Designing a minibinder against a putative Se/S carrier protein

The surface that the binder covered was a mostly helical patch of aromatic and charged side chains, bordered by loops. It belonged to a putative Se/S carrier protein-like domain-containing protein from Bacillota. Every structure and binding outcome described here was computed, and none was measured in an experiment.

Target sequence, possibly a single domain of the protein: MEQEYILSFSSFYKAAYAEDMLEESGIRSTMKKLPPELIRSCGTGLYLRSSDIEEVLRVLDNKQIVPLGVFRIKREGKNRKSYIRVR

Starting minibinder, 65 residues: MTDGQKDALDLHIVRHLIRMRQSLLRNSSSRGDRALLKSYIARLKREEEQLEAEAAGHAARGELN

Co-folded model of the target and the binder:
Amino acid sequence: MEQEYILSFSSFYKAAYAEDMLEESGIRSTMKKLPPELIRSCGTGLYLRSSDIEEVLRVLDNKQIVPLGVFRIKREGKNRKSYIRVR
Amino acid sequence: MTDGQKDALDLHIVRHLIRMRQSLLRNSSSRGDRALLKSYIARLKREEEQLEAEAAGHAARGELN
């Protein structure tokens, strides 16, 4: 089942590099500001959909990129979201 | 990871991004795309300068030991 995730990074260039590396592996992602509910609202996030988040994290690990956190987006009805830290 | 290893990785990353964006700029004819790429490259070059300064600071502290 495909789920929505946010990968958090301490700097925009790390997020940008992660975005490029995922694209090389055929994984689409979008770089955006982290939502205010997460640990550091001034950090950068990569938003993506995946049925296998472990494969996504393995691709990044092969390039020595480890996100600060990995969050699953849980939609709770109309316009309500929560974030579950899975890493 | 040591400060030196982290600095080297960070610099490698930002320099890679600059090279890739410069290549895209050379091959782009869209005025809008070129403007966005130029802005992106400028931001990356500022990050590179900051990382070079931080790396120089770490090296100076390492040499005192």
């Amino acid at each position: 089942m495909e789920q929505e995730y946010i990968l958090s990074f301490s700097s925009f260039y790390k997020a940008a590099y992660a975005e490029d590396m995922l694209e090389e592996s055929g994984i689409r992602s979008t770089m955006k500001k982290l939502p205010p509910e997460l640990i550091r609202s001034c950090g950068t996030g990569l938003y993506l959909r995946s049925s296998d988040i472990e494969e996504v994290l393995r691709v990044l690990d092969n390039k020595q990129i480890v996100p600060l956190g990995v969050f699953r987006i849980k939609r709770e009805g109309k316009n309500r979201k929560s974030y579950i830290r899975v890493r | 990871m040591t400060d030196g290893q982290k600095d080297a990785l960070d610099l490698h990353i930002v320099r890679h991004l600059i090279r890739m964006r410069q290549s895209l700029l050379r091959n782009s004819s869209s005025r809008g795309d070129r403007a966005l790429l130029k802005s992106y490259i400028a931001r990356l070059k500022r990050e590179e300068e900051q990382l070079e300064a931080e790396a120089a600071g770490h090296a100076a502290r390492g040499e005192l030991n």

On binder helix 1, I13 and L17 lay against target Y13 and Y17, with L17 also reaching A16. Binder L9 touched target Q64, while binder D10 and R21 formed salt bridges with target K14 and D20, respectively. On helix 2, Y40, R43, L44 and E47 gathered around target F12, and E47 and L51 met target Y13. Each variant was made from and compared with the template, meaning the best design so far.

R21P + E47N was predicted to weaken binding. The swaps removed the arginine that paired with target D20 and shortened the side chain lying against target F12 and Y13. Proline also tends to disrupt helices. The variant could not be placed reliably on the target, so its new contacts were unknown.

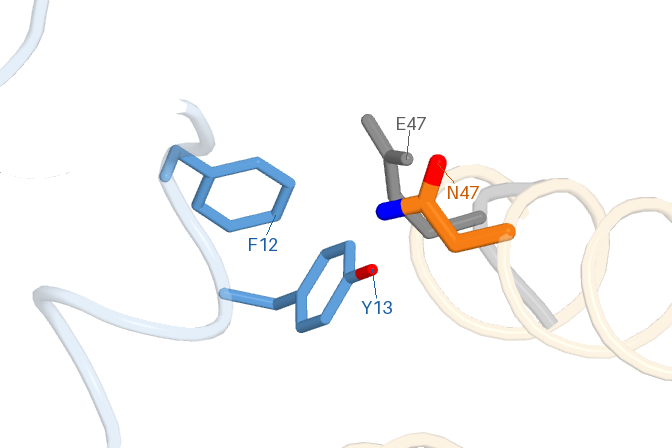
Binder swap E47N beside target F12 and Y13, with the old side chain in gray, the new one in orange and target residues in blue. Here and below, any dashes link polar atoms that lie close in one sampled model; some don't hold up in repeat predictions, and the text doesn't count them.

L9F + L51Y was a poorer predicted binder than the template. The two leucines had touched target Q64 and Y13, respectively. Larger, stiffer aromatic rings may have fitted those sites less well, but there was no dependable model of the complex to show it.

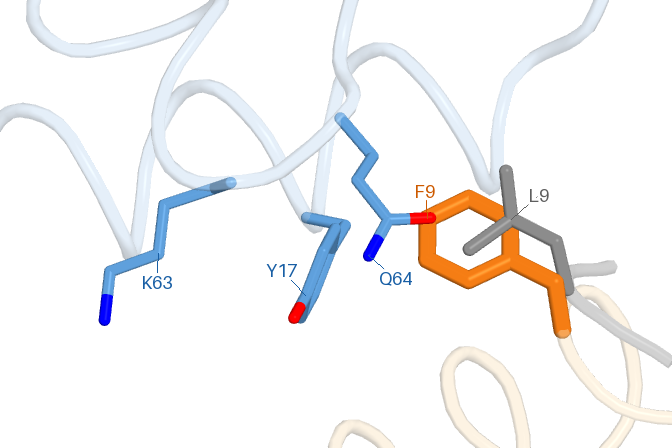
Binder swap L9F near target Y17, K63 and Q64.

With R21A + E47D, predicted affinity fell. Alanine could not maintain a salt bridge to target D20, and aspartate kept the charge of binder E47 but had less reach toward target F12 and Y13. Either loss could have mattered, and the binding arrangement was uncertain.

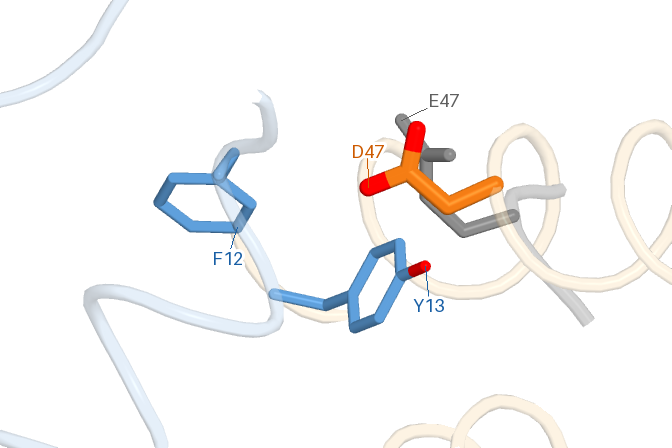
Binder swap E47D beside target F12 and Y13.

L17R + R21Y was computed to be strongly unfavorable. A long, charged side chain replaced the leucine nestled among target Y13, A16 and Y17, while the charged partner of target D20 became a neutral ring. No reliable complex emerged, plausibly because both nonpolar packing and charge pairing suffered.

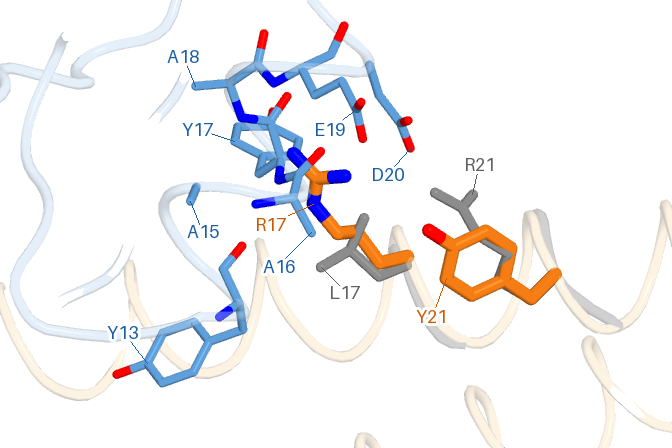
Binder swaps L17R + R21Y, laid onto the earlier design's pose, near target Y13, A16, Y17, E19 and D20.

L24K was predicted to strengthen binding greatly, and the variant became the template. Neither leucine nor lysine at this helix 1 position touched the target consistently, so direct contacts did not explain the gain. Elsewhere, binder V14 met target Y13, binder Y40 reached target M31, and binder E47 gained a hydrogen bond to the backbone of target F12. Binder H16 lost contact with target Y17.

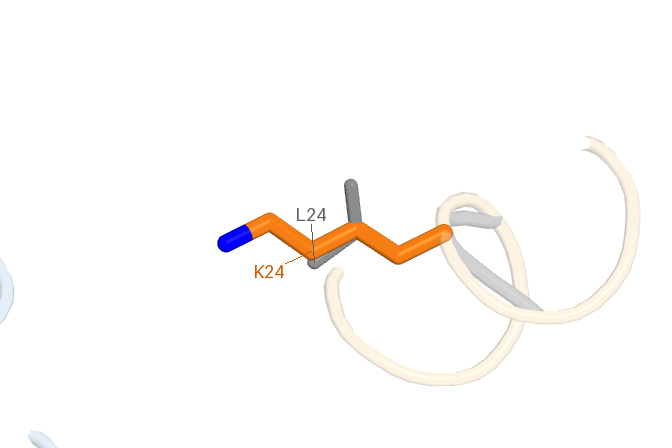
Binder swap L24K, with the old binder laid onto the new pose and no target residue close enough to draw.

Predicted affinity fell sharply with L17W + R21Y. Tryptophan is hydrophobic like leucine, but may have been too bulky for the space beside target Y13, A16 and Y17. The arginine that paired with target D20 was also gone, and the variant had no trustworthy placement from which to judge either swap.

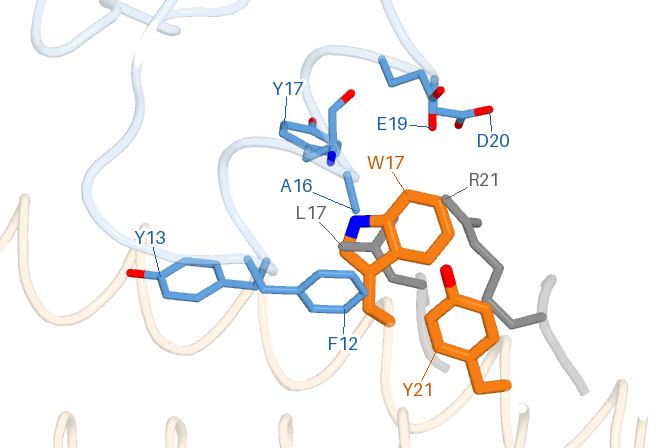
Binder swaps L17W + R21Y among target F12, Y13, A16, Y17, E19 and D20.

I13Y + Y40H was computed to be unfavorable. The new binder tyrosine kept isoleucine's contacts with target Y13 and Y17 and added K14, but the histidine lost the hold that binder Y40 had on target F12 and M31. The binder shifted, with its D10 engaging target S11 and Y13 and its H16 regaining target Y17. Binder R43 and L44 left target F12, and L44 also left target Y13. The gains along helix 1 apparently did not repay the losses along helix 2.

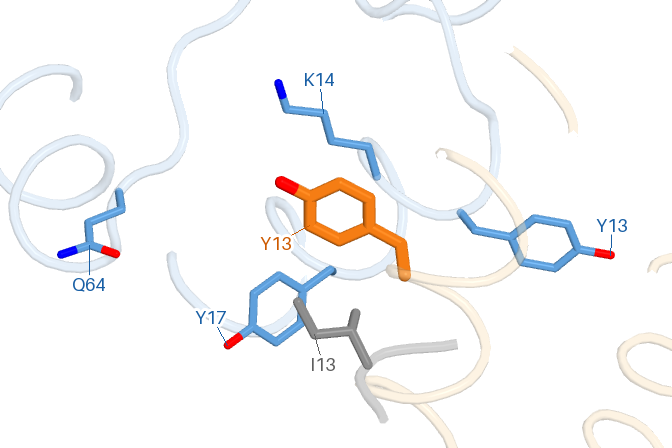
Binder swap I13Y near target Y13, K14, Y17 and Q64.

L17H + R43G gave a much poorer predicted binder. A polar ring replaced the leucine facing target Y13, A16 and Y17, and glycine removed a side chain that had rested on target F12. Glycine may also have loosened helix 2, although the modelled complex was too uncertain to interpret.

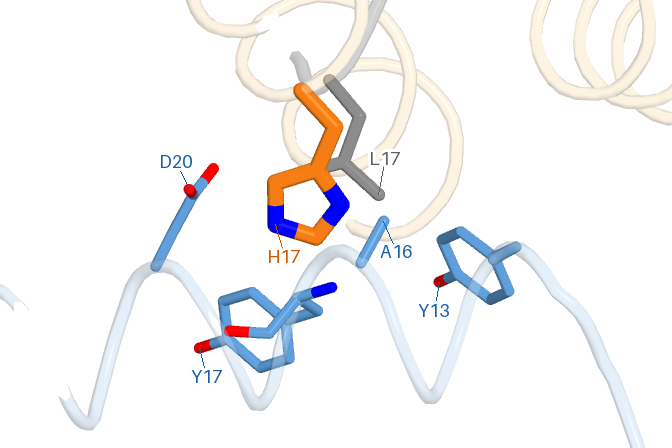
Binder swap L17H beside target Y13, A16, Y17 and D20.

L44H + L51M was predicted to weaken binding greatly. In the template, binder L44 lay against target F12 and Y13, and binder L51 against target Y13. Histidine's polarity was a plausible problem on this aromatic surface, but the more flexible methionine could have contributed too. The new contacts could not be established.

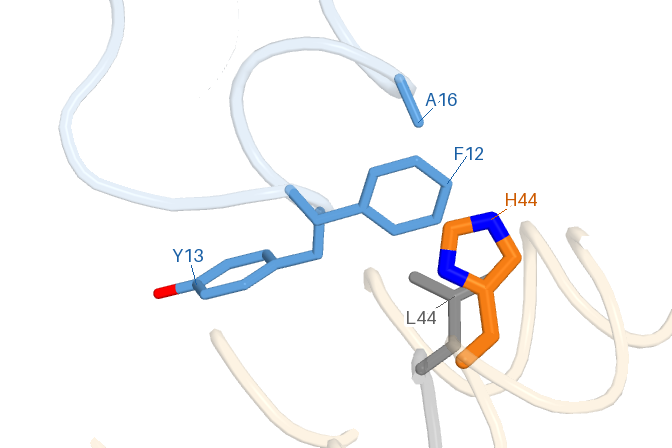
Binder swap L44H beside target F12, Y13 and A16.

D10Q + Y40T lowered predicted affinity. Glutamine formed a hydrogen bond to target Y13, which the template's aspartate had only grazed. Threonine still touched target F12 but lacked tyrosine's contact with target M31, suggesting that the lost ring was worth more than the added hydrogen bond.

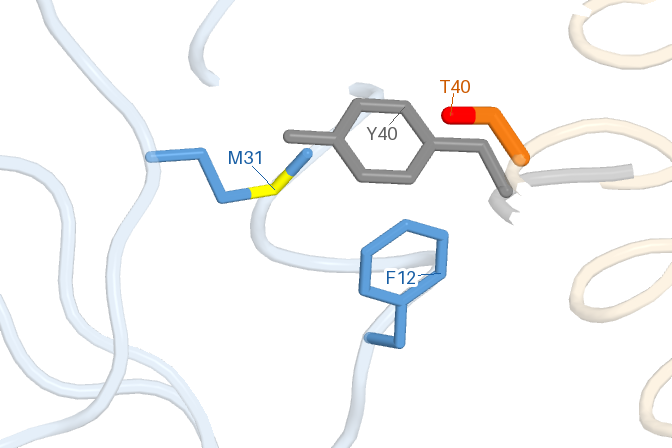
Binder swap Y40T near target F12 and M31.

With D10A + M20K, predicted affinity rose, and both swaps entered the template. Alanine, like the aspartate before it, only brushed target Y13. Farther along helix 1, methionine had made little contact with target D20, whereas lysine lay against it and formed a salt bridge. That pairing of opposite charges was a likely contributor, though this variant did not separate the swaps.

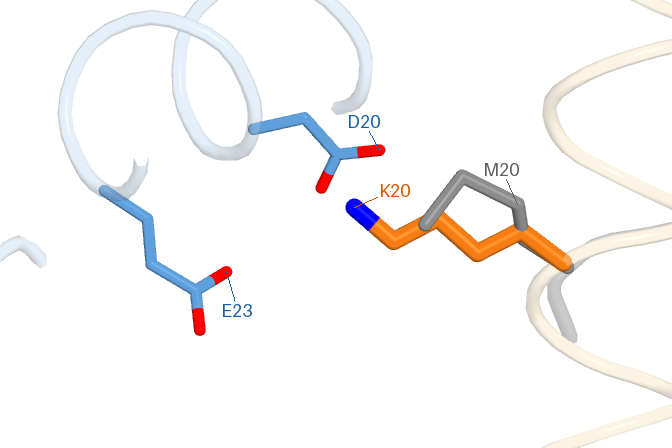
Binder swap M20K near target D20 and E23.

K20G was computed to be unfavorable. Glycine gave up both the packing and the salt bridge with target D20. This single swap supported a role for the binder's lysine, although glycine's poor tendency to form helices could also have been part of the cost.

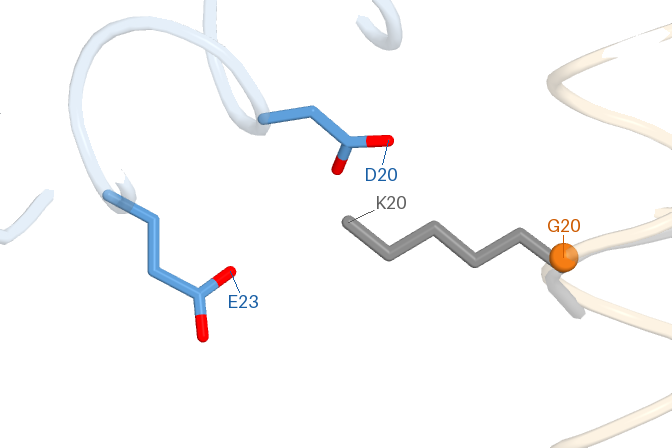
Binder swap K20G near target D20 and E23.

L17P + E47P was a poorer predicted binder. Binder P17 still touched target A16 and Y17 but not Y13, and binder P47 lost the glutamate's packing and backbone hydrogen bonds with target F12 and Y13. The binder moved, perhaps because each helix now held a proline. Its L9 and H12 engaged target Q64 and Y17, respectively, while its K20 lost the salt bridge to target D20 and its L51 left target Y13.

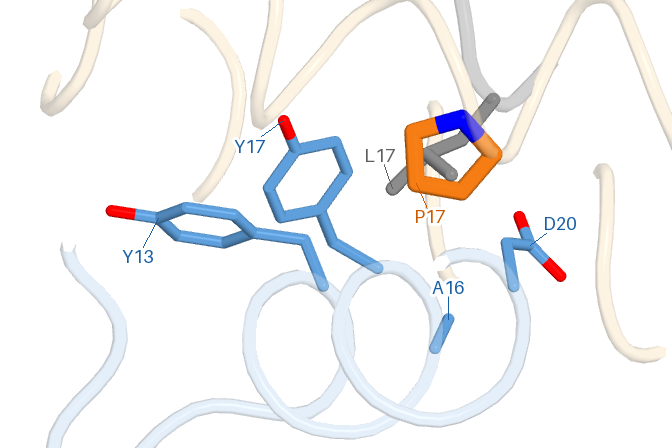
Binder swap L17P beside target Y13, A16, Y17 and D20.

L17A + R43T was predicted to strengthen binding, and both swaps were carried forward. Alanine only skimmed target Y13, A16, Y17 and D20, while threonine preserved arginine's contact with target F12. Binder L9, A10 and H16 gained contacts with target Q64, Y13 and Y17, respectively, although binder K20 lost its salt bridge to target D20. The smaller side chain may have let helix 1 settle differently, but neither swap was tested alone.

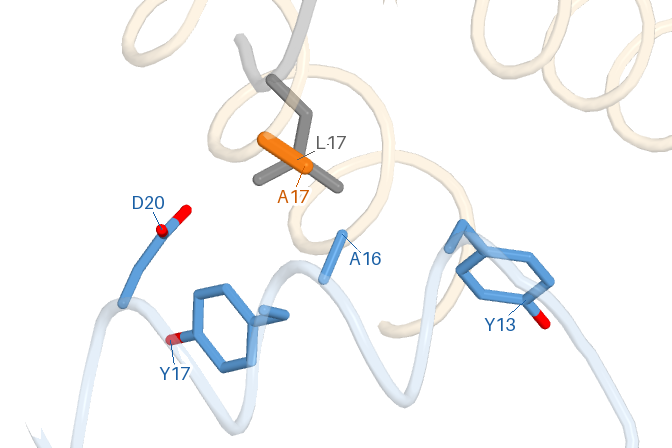
Binder swap L17A beside target Y13, A16, Y17 and D20.

For A17I + E47I, predicted affinity dropped steeply. One isoleucine put branched bulk where alanine had lightly met the target helix. The other was unable to make glutamate's side-chain hydrogen bonds to the backbone of target F12 and Y13. Either could have explained the drop, and no bound arrangement was predicted with confidence.

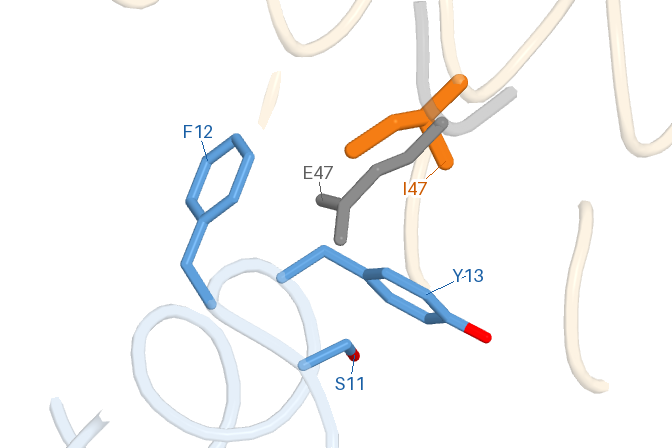
Binder swap E47I near target S11, F12 and Y13.

D3Q + I13R was a better predicted binder and became the template. Binder position 3 had no lasting target contact before or after. Arginine retained isoleucine's packing against target Y13 and Y17 and added hydrogen bonds to the backbone of target K63 and Q64. Its long stem and hydrogen-bonding tip plausibly suited this mixed site, though a role for D3Q was not excluded. Binder H16 also gained contact with target D20, while binder L9 left target Q64.

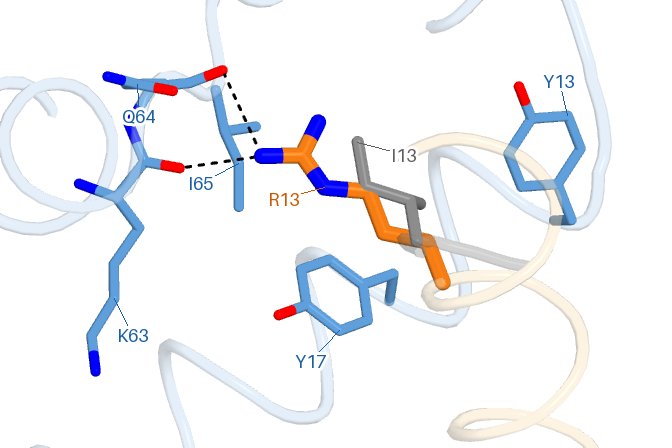
Binder swap I13R among target Y13, Y17, K63, Q64 and I65.

This variant was the best overall, a far better predicted binder than the start, with a confidently modelled interface. It carried D3Q + D10A + I13R + L17A + M20K + L24K + R43T.

Final sequence: MTQGQKDALALHRVRHAIRKRQSKLRNSSSRGDRALLKSYIATLKREEEQLEAEAAGHAARGELN

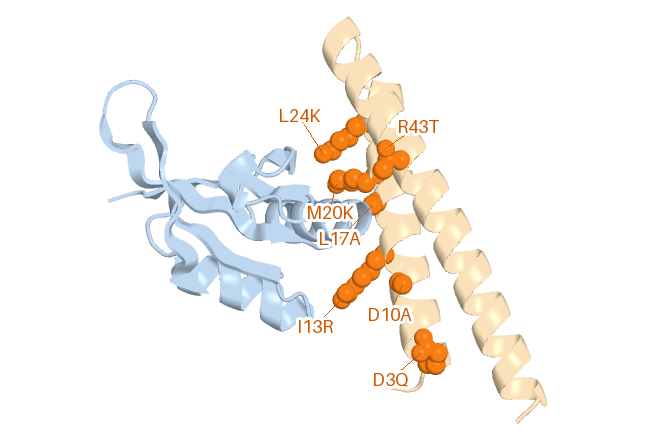
The whole final complex, with the target in pale blue, the binder in pale orange and side chains that differ from the start as orange spheres.

On helix 1, the predictions favored positive side chains facing the target's acidic residues. In the final model, binder K20 and K24 both formed salt bridges with target E23, and binder R21 paired with target E19 and D20 while hydrogen bonding to the backbone of target A16. The favored design also had a small alanine at binder position 17 and, at position 13, an arginine able to lie along the target's tyrosines and reach the backbone beyond. Binder V14 and H16 added packing against target Y13 and Y17.

On helix 2, the predictions favored covering target F12 and Y13 with an aromatic ring at binder position 40, leucines at 44 and 51, and a glutamate at 47 that could hydrogen bond to the target backbone. Threonine sufficed at 43. They argued against proline or glycine within the helices, large rings or a charge at binder position 17, and replacing binder R21 or E47, although most of that evidence came from paired swaps whose individual effects were not separated.